A binder for this site has to cover an exposed helical surface of leucine, isoleucine, methionine and very small residues, while accommodating the lysines, arginines and glutamines around it. The surface belongs to a STAS/SEC14 domain-containing protein from Myxococcaceae, and the binder is a helical minibinder of 89 residues.

Target sequence: MAQSGEWVVGNHQLRFESPDILWTRVRGWITAEDAPRWVDILREVTSRGPVYCVVEMVPMEGFPYPRLSQEARQYLARNSSSDWFRGMVYVGGGLLQKITAKGVTMAMLLSGKKRFDVEFVDSVEAARKWIDRNRATPPR

Starting binder sequence: SKKEKKEKRDKDILEGLRKLKAFLKETVKKGEPDKRWKKFKKENKGFSKELMMWLEVLFLAVKDNMEQMKTYVERIDELIDHVKELMKQ

Folding the sequences together gives this model.
């Protein structure tokens, strides 16, 4: 069973930790060039079942604001499914990154047939603790 | 001053969200989301580039499905409340 994987997509890093955690470090926006690879990785890691997705939001200072990042989000919205996620944990980030993450996640939950829990934490350690608690809670 | 810059940023964020709500509500009724968004950007050039980009990300998340946009409009006050809580931190 492919139990782990590591990818670099643009400036972003993804690492799958078996059995069901996708760790990501997002540096700036996911661009239109990044989005197909991002979706392909999500399809691969969710092929056995839904995953927890941890999104570490690197502070945006100094990162460009590419117009294509909006198009990438449209691509992700059209080609992603809420069924892929057991939960989503956002780590760190500035005020606008957190607001954007919350707003996009809300839109994703409203378009999907299944719901997943969303949490904001300050550290990778806190993200893992949250996942451990969520995993121990019966579904429903 | 730093305090005045933060207060303006926070005011603009909340105003931006309220204007986005009104824009989405009208767009659900009248359609033509891309055309109306272009006008929205022109009418709100006073917002920072960063804020406008953030608002556009939210618009793009719902623009392709009018039923999703309608539901999102009904719940955008939850986002506004969350933003107010984040501003206290």
């Amino acid at each position: 069973m492919a139990q782990s994987g590591e990818w670099v997509v643009g400036n972003h890093q993804l690492r799958f930790e078996s059995p069901d955690i996708l760790w990501t470090r997002v540096r700036g926006w996911i661009t239109a060039e990044d989005a197909p690879r991002w979706v392909d990785i999500l399809r691969e890691v969710t092929s056995r079942g839904p995953v927890y997705c941890v999104v570490e939001m690197v502070p945006m200072e100094g990162f460009p604001y590419p117009r294509l990042s909006q198009e990438a989000r449209q691509y992700l919205a059209r080609n992603s499914s809420s069924d892929w996620f057991r939960g989503m944990v956002y780590v760190g980030g500035g005020l606008l990154q957190k607001i954007t993450a919350k707003g996009v996640t809300m839109a994703m939950l409203l378009s999907g047939k299944k719901r997943f829990d969303v949490e904001f934490v300050d550290s990778v350690e806190a993200a893992r603790k949250w996942i451990d608690r969520n995993r121990a809670t019966p579904p429903r | 001053s730093k305090k005045e810059k933060k207060e303006k940023r926070d005011k603009d964020i909340l105003e931006g969200l309220r204007k986005l709500k009104a824009f989405l509500k009208e767009t659900v009724k009248k359609g033509e989301p891309d055309k109306r968004w272009k006008k929205f950007k022109k009418e709100n050039k006073g917002f920072s580039k960063e804020l406008m980009m953030w608002l556009e990300v939210l618009f793009l998340a719902v623009k392709d499905n009018m039923e999703q946009m309608k539901t999102y409009v009904e719940r955008i006050d939850e986002l506004i409340d969350h933003v107010k809580e984040l501003m206290k931190q």

Every structure here is predicted and every binding outcome is inferred from those predictions, with nothing measured. Each round makes one substitution in the incumbent, the best design so far, and is judged against it.

## Round 1: L58A

Binder Leu58, in helix 3, rests against target Gly103. With L58A, the predicted complex seems more loosely bound, and the variant has no reliable placement on the target. Glycine leaves a hollow on a helix surface, and alanine is probably too short to reach into it as leucine does. The starting design remains the incumbent.

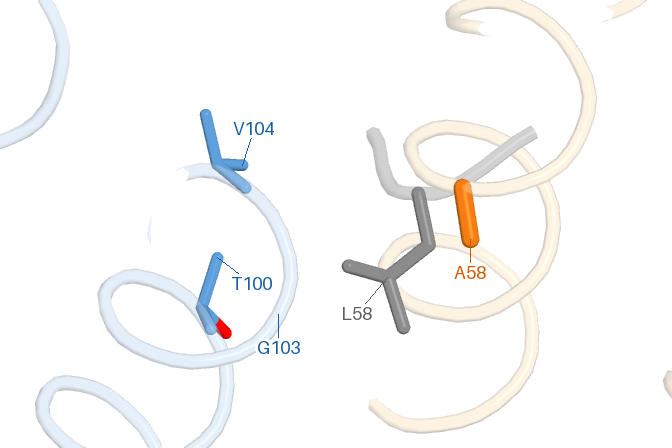
L58A, with the old side chain in gray, the new one in orange, and target Thr100, Gly103 and Val104 in blue. The close-ups each come from a single predicted structure, whose polar contacts are dashed; some don't hold up in repeat predictions, and the text doesn't count them.

## Round 2: E50L

Here E50L is examined, at a helix 3 glutamate that lies against target Leu96. Predicted binding is diminished by it. Pairing leucine with leucine sounds reasonable, but the modelled arrangement is too uncertain to show whether they meet. The position may be exposed enough to prefer a polar side chain, and the binder keeps Glu50.

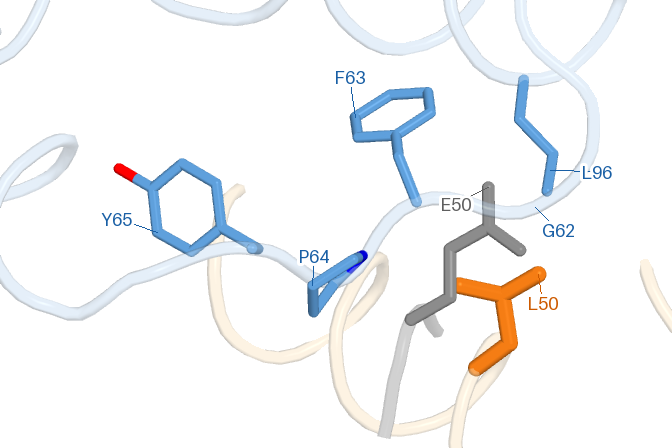
E50L near target Phe63, Pro64, Tyr65 and Leu96.

## Round 3: T71K

Binder Thr71, in helix 4, contacts target Leu110. The modelled grip of the T71K variant tightens greatly, and it becomes the incumbent.

Lysine touches the same leucine, perhaps laying its long hydrocarbon stem against it while the charged tip stays in water. Elsewhere, binder Leu60 gains contact with target Arg73, binder Asp64 loses its hydrogen bond to target Gln74, and binder Arg75 leaves target Leu110. These shifts do not account for so large a gain.

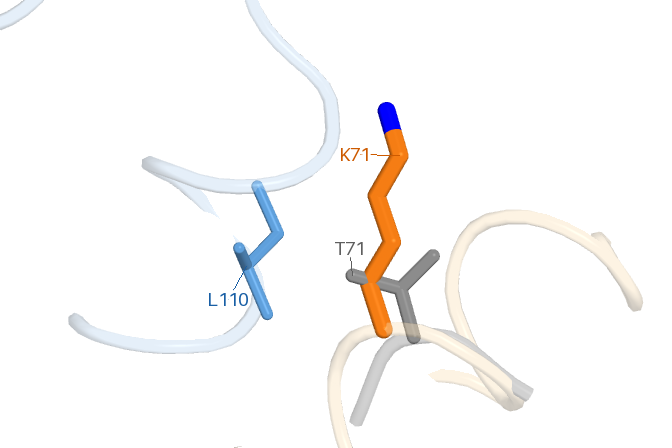
T71K beside target Leu110.

## Round 4: R75D

Binder Arg75, in helix 4, now sits close to another positive residue, target Arg115. R75D reverses the binder's charge there. Computed against the incumbent, the outcome is strongly negative for binding, so arginine stays.

No trustworthy bound arrangement emerges, although charge alone would favor the swap. Aspartate is short and a poor helix former, and it may lack something that arginine's long, positively charged side chain supplies.

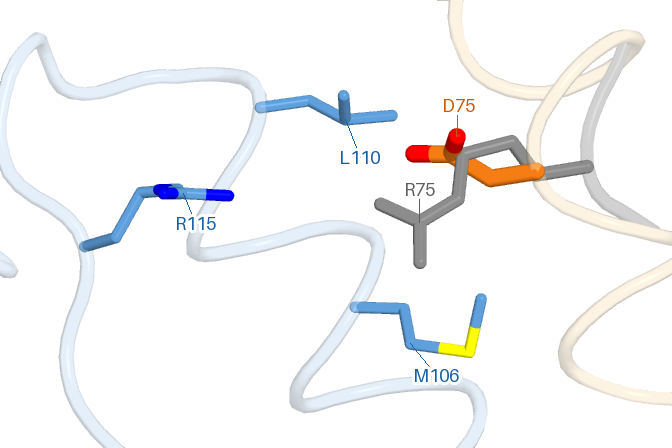
R75D with target Met106, Leu110 and Arg115.

## Round 5: V57Y

Binder Val57, in helix 3, nestles among target Trp29, Arg73 and Thr100. With the incumbent as the baseline, V57Y sharply lowers predicted affinity and is dropped. The variant's contacts cannot be read with confidence. A plausible cause is crowding, since a large, rigid ring has few ways to fit between these neighbors.

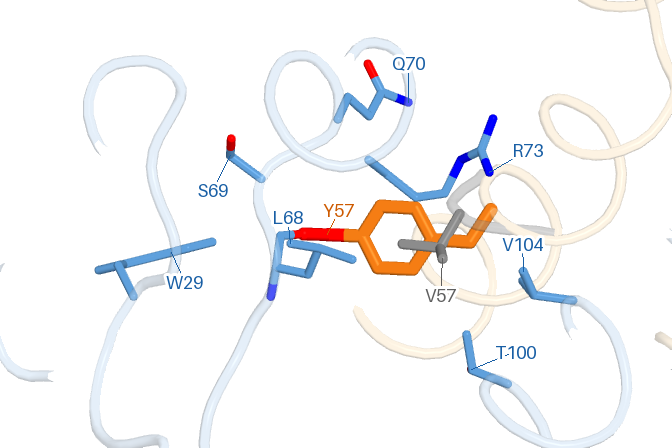
V57Y among target Trp29, Gln70, Arg73, Thr100 and Val104.

## Round 6: R75M

R75M puts a neutral, flexible chain in place of the binder arginine near target Arg115. With it, the modelled complex seems far more loosely bound.

Methionine does settle against target Met106 and Leu110, but helix 3 loses ground: binder Met53 parts from target Trp29, and binder Val57 and Leu60 from target Arg73. Arginine, which is retained, may help seat the binder as a whole in a way that local packing cannot replace.

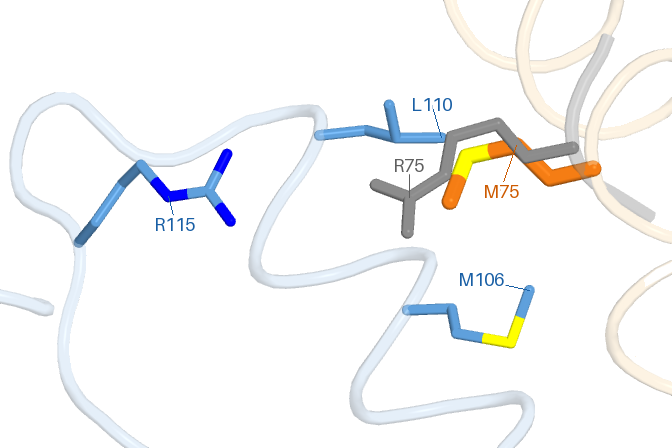
R75M alongside target Met106, Leu110 and Arg115.

## Round 7: D10I

This round examines D10I, in helix 1, where binder Asp10 only grazes target Leu95. Computed binding is greatly diminished, and the incumbent stands.

Isoleucine is just as marginal a contact, yet distant interactions rearrange. Target Arg73 gains a hydrogen bond with the backbone of binder Leu60, and binder Asp64 switches its salt bridge from target Arg78 to Arg73. Binder Lys63 meets target Gln70, while binder Met53 and Val57 lose target Trp29 and Arg73, respectively. This suggests a less favorable seating, whose cause the local contacts leave unexplained.

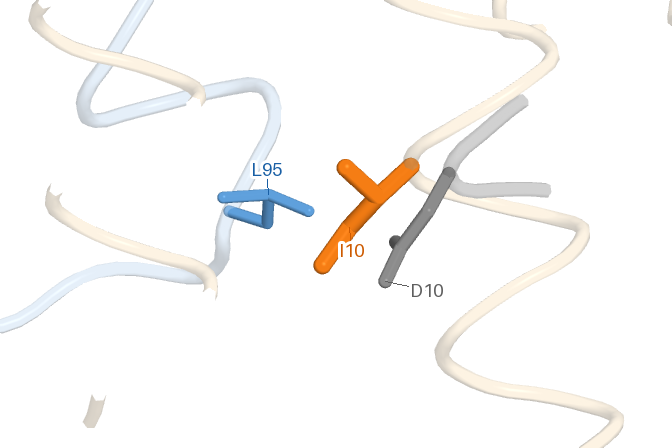
D10I near target Leu95, with the old binder laid onto the new pose.

## Round 8: W54K

Binder Trp54, in helix 3, spans target Trp29, Leu96, Gln97 and Thr100. The predicted grip of the W54K variant loosens severely, leaving no dependable picture of the complex. Lysine probably brings a charge into largely nonpolar surroundings, where shedding its water is costly. The substitution is not kept.

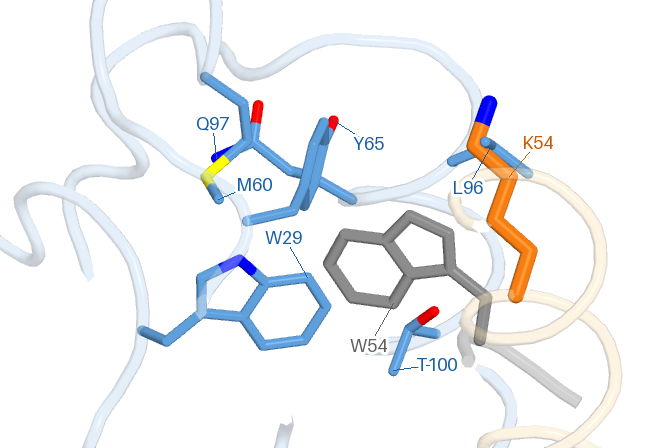
W54K among target Trp29, Leu96, Gln97 and Thr100, with the variant laid onto the earlier design's pose.

## Round 9: W54A

W54A trims the same binder tryptophan, with its contacts from target Trp29 to Thr100, to a methyl group. The computed outcome is positive for binding, and the new incumbent carries T71K+W54A.

Alanine only brushes target Leu96 and Thr100. Binder Glu50 also loses target Leu96, and binder Met53 loses target Trp29 and Tyr65, so added contact is not the explanation. Possibly the bulky ring is an awkward fit, and alanine relieves it without introducing lysine's charge.

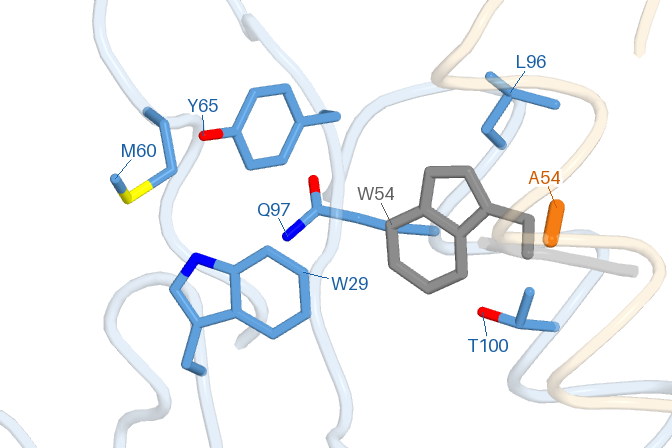
W54A with target Trp29, Tyr65, Leu96 and Thr100.

## Round 10: L17I

Binder Leu17, in helix 1, makes glancing contact with target Ile99. Relative to the incumbent, L17I lowers expected affinity and is set aside.

Isoleucine touches Ile99 just as lightly. Hydrogen bonds appear from the binder's Glu50 backbone to target Tyr65 and from binder Asp64 to target Gln74, while binder Gln68 slips off target Ser111. Branching closer to the backbone may disturb how the binder's own helices fit together.

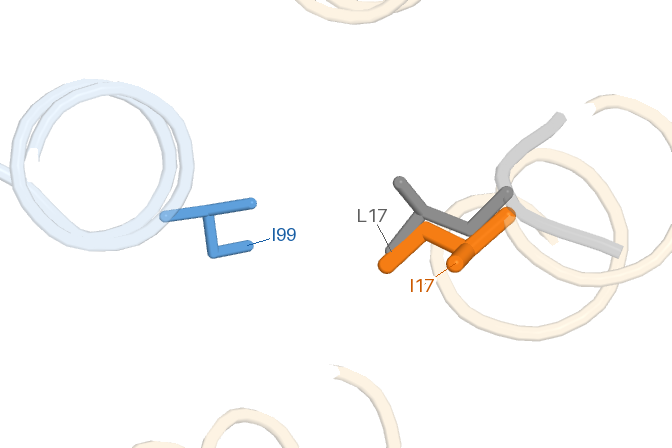
L17I next to target Ile99.

## Round 11: R75W

R75W places a large aromatic ring where binder Arg75 neighbors target Arg115. With this substitution, the predicted complex seems more loosely bound.

Tryptophan covers target Lys102, Gly103 and Met106. Meanwhile binder Leu79 moves from target Gly103 to Ile99, and binder Gln68 loses target Ser111, so the ring may be displacing useful packing. Arginine stays, having outranked acidic, aliphatic and aromatic replacements despite the positive charge nearby.

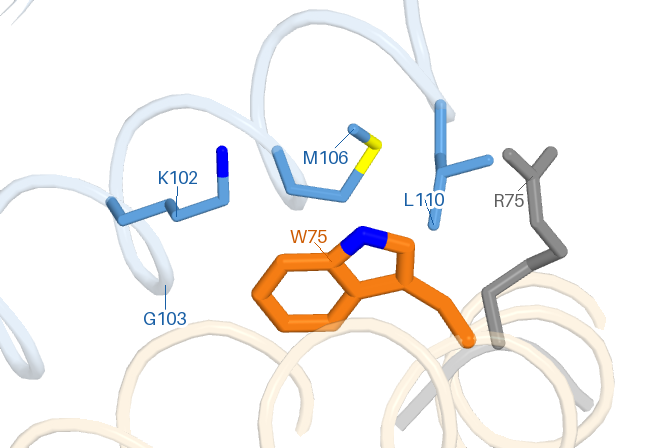
R75W against target Lys102, Gly103, Met106 and Leu110.

## Round 12: H82F

Here H82F is examined, at a helix 4 histidine that touches target Lys102 and Phe120. Predicted binding is enhanced by it, and the incumbent becomes T71K+W54A+H82F.

Phenylalanine keeps those partners and adds target Lys98. Lysine stems and a phenyl ring form a greasy surface, which likely suits it better than polar histidine. Farther away, binder Met53 and Val57 pick up target Tyr65 and Arg73, respectively, and binder Asp64 forms a salt bridge with target Arg78.

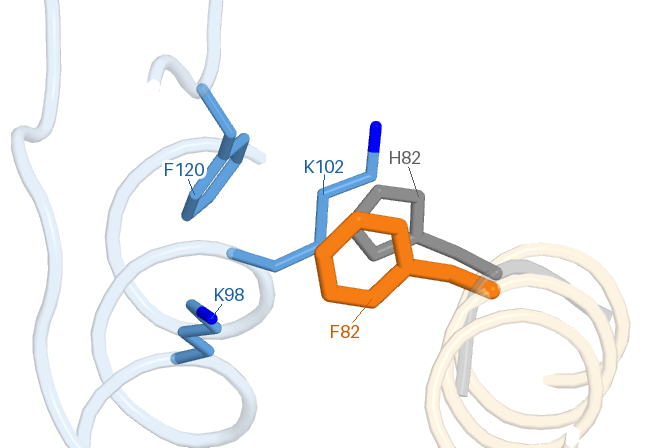
H82F amid target Lys98, Lys102 and Phe120.

## Round 13: A61F

Binder Ala61, in helix 3, just reaches target Val104 and Ala107. The modelled grip of the A61F variant loosens, so alanine is kept. The ring contacts target Leu76, Ala77 and Val104, which does not itself explain the decline. The gap may be too narrow to take phenylalanine without strain.

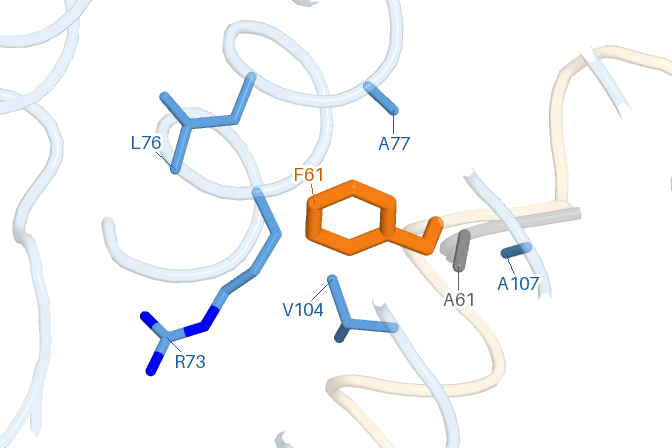
A61F facing target Leu76, Ala77, Val104 and Ala107.

## Round 14: L86F

Binder Leu86, near the end of helix 4, leans on target Leu95 and Lys98. When L86F is computed against the incumbent, the outcome is negative for binding. Phenylalanine finds the same partners and no others. Leucine, which stays, may simply match their shape better than a flat ring does.

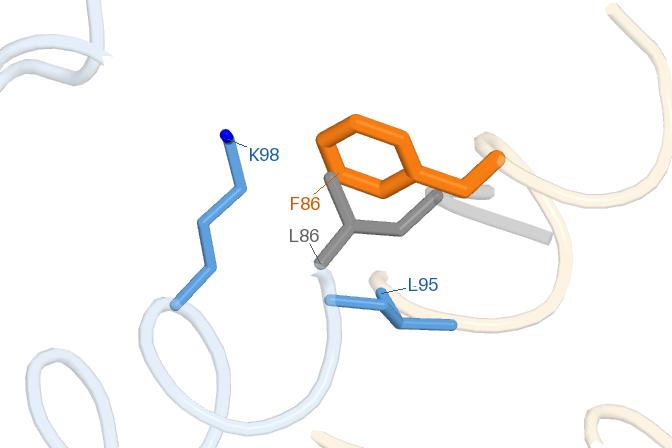
L86F beside target Leu95 and Lys98.

## Round 15: L51V

Binder Leu51, in helix 3, skims target Leu96. Taking the incumbent as the reference, L51V keeps predicted affinity at about baseline. Valine makes equally faint contact, suggesting that this position contributes little with either aliphatic side chain. The incumbent is unchanged.

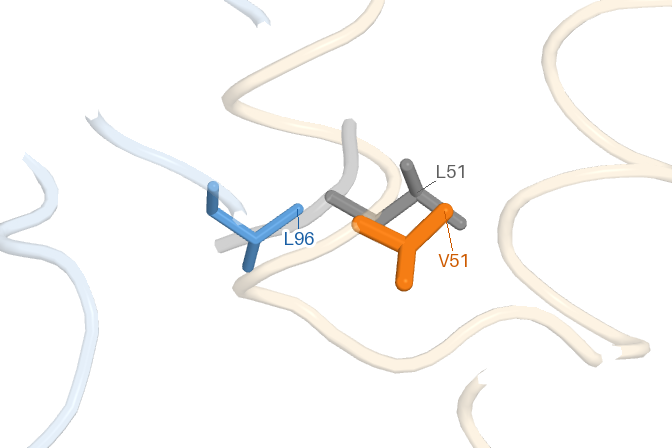
L51V near target Leu96.

## Round 16: M53E

Binder Met53, in helix 3, lies against target Tyr65. With M53E, the computed complex seems more loosely bound, and methionine is retained.

Glutamate forms a salt bridge with target Arg67 in place of the tyrosine contact. Binder Val57 also loses target Trp29 and Arg73, and binder Leu60 loses that same arginine. The ion pair apparently does not repay the lost packing.

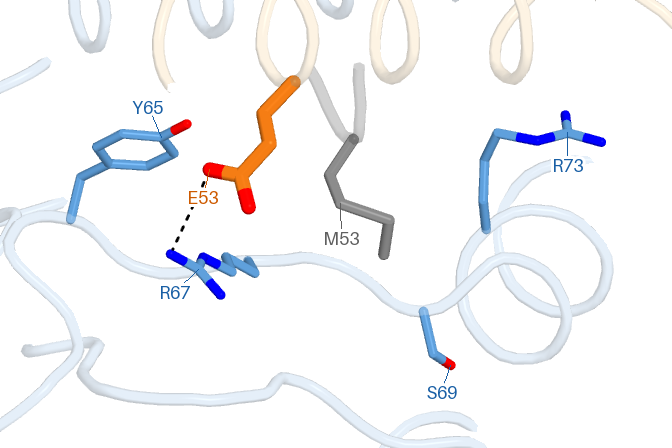
M53E with target Tyr65, Arg67 and Arg73.

## Round 17: V57E

This round examines V57E, which puts an acid where binder Val57 meets target Trp29, Arg73 and Thr100. Predicted binding is essentially unaffected, and the incumbent keeps valine.

Glutamate touches target Arg67 and Thr100 and forms salt bridges with target Arg67 and Arg73. Binder Met53 trades target Tyr65 for Arg67, binder Leu60 leaves target Gln70, and the bridge from binder Asp64 to target Arg78 breaks. Gains and losses seem to cancel. Unlike tyrosine, glutamate can presumably bend toward the arginines.

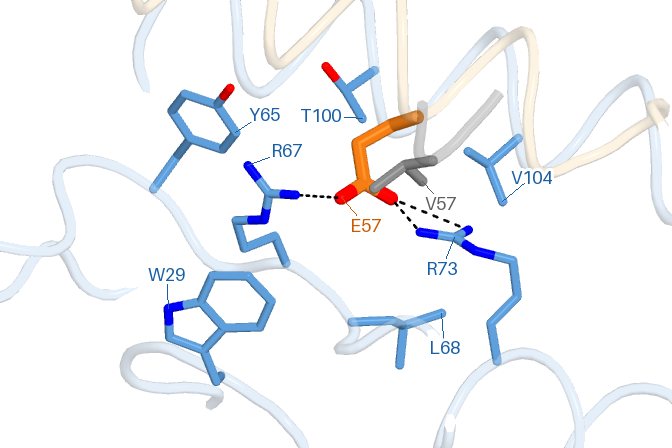
V57E among target Trp29, Arg67, Arg73 and Thr100.

## Round 18: F82M

Binder Phe82 sits against target Lys98, Lys102 and Phe120. The predicted grip of the F82M variant loosens, and phenylalanine stays.

Methionine keeps these partners and reaches target Ile99, as does binder Leu17. However, binder Leu86 loses target Lys98, binder Val57 loses target Arg73, and binder Asp64 exchanges its bridge to target Arg78 for a hydrogen bond to target Gln74. Together with histidine's showing, this suggests a preference for a side chain that is both nonpolar and aromatic.

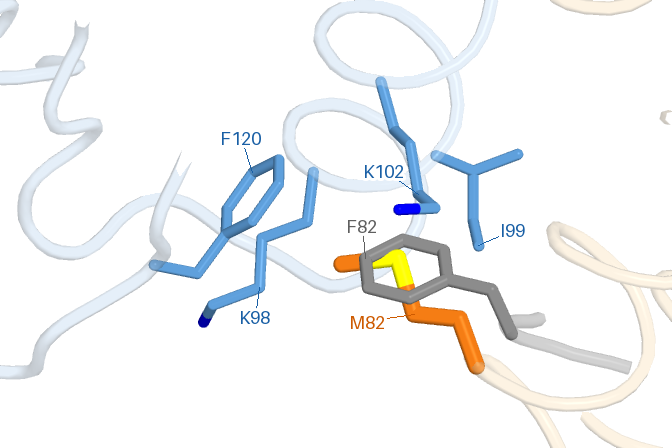
F82M with target Lys98, Ile99, Lys102 and Phe120.

## What the target wants

The best design overall is T71K+W54A+H82F, which is predicted to bind far better than the start and has a confidently modelled interface.

Final binder sequence: SKKEKKEKRDKDILEGLRKLKAFLKETVKKGEPDKRWKKFKKENKGFSKELMMALEVLFLAVKDNMEQMKKYVERIDELIDFVKELMKQ

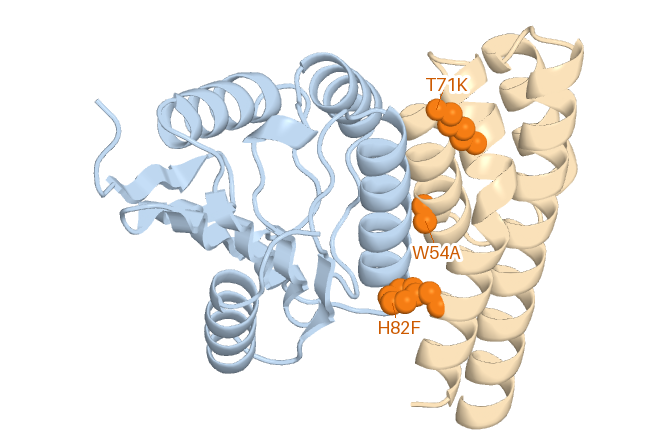
The whole final complex, with the target in pale blue, the binder in pale orange, and side chains that differ from the start as orange spheres.

The predictions favor nonpolar coverage of the target helix from Leu95 to Ser111. Binder Ile13, Leu58, Tyr72, Leu79, Val83 and Leu86 supply much of it, while binder Gln68 and Tyr72 hydrogen bond to the target backbone at Ala107 and Gly103, respectively. On binder helix 4, the preferred residues are lysine at 71, which gives the largest predicted gain, arginine at 75, phenylalanine at 82 and leucine at 86.

On binder helix 3, the models favor methionine at 53, leucine at 58 and small alanines at 54 and 61, with valine or glutamate about equal at 57. At the polar rim, binder Glu56 hydrogen bonds to target Gln70, binder Leu60 lies against target Gln70, Arg73 and Gln74, and binder Asp64 pairs with target Arg78.

The predictions argue against aromatic bulk at binder positions 54, 57, 61, 75 and 86, lysine at 54, and acids at 53 or 75. They also favor leaving binder Asp10, Leu17 and Glu50 alone, however peripheral they look. On this target, a new contact or salt bridge is best judged alongside what the rest of the modelled interface gives up for it.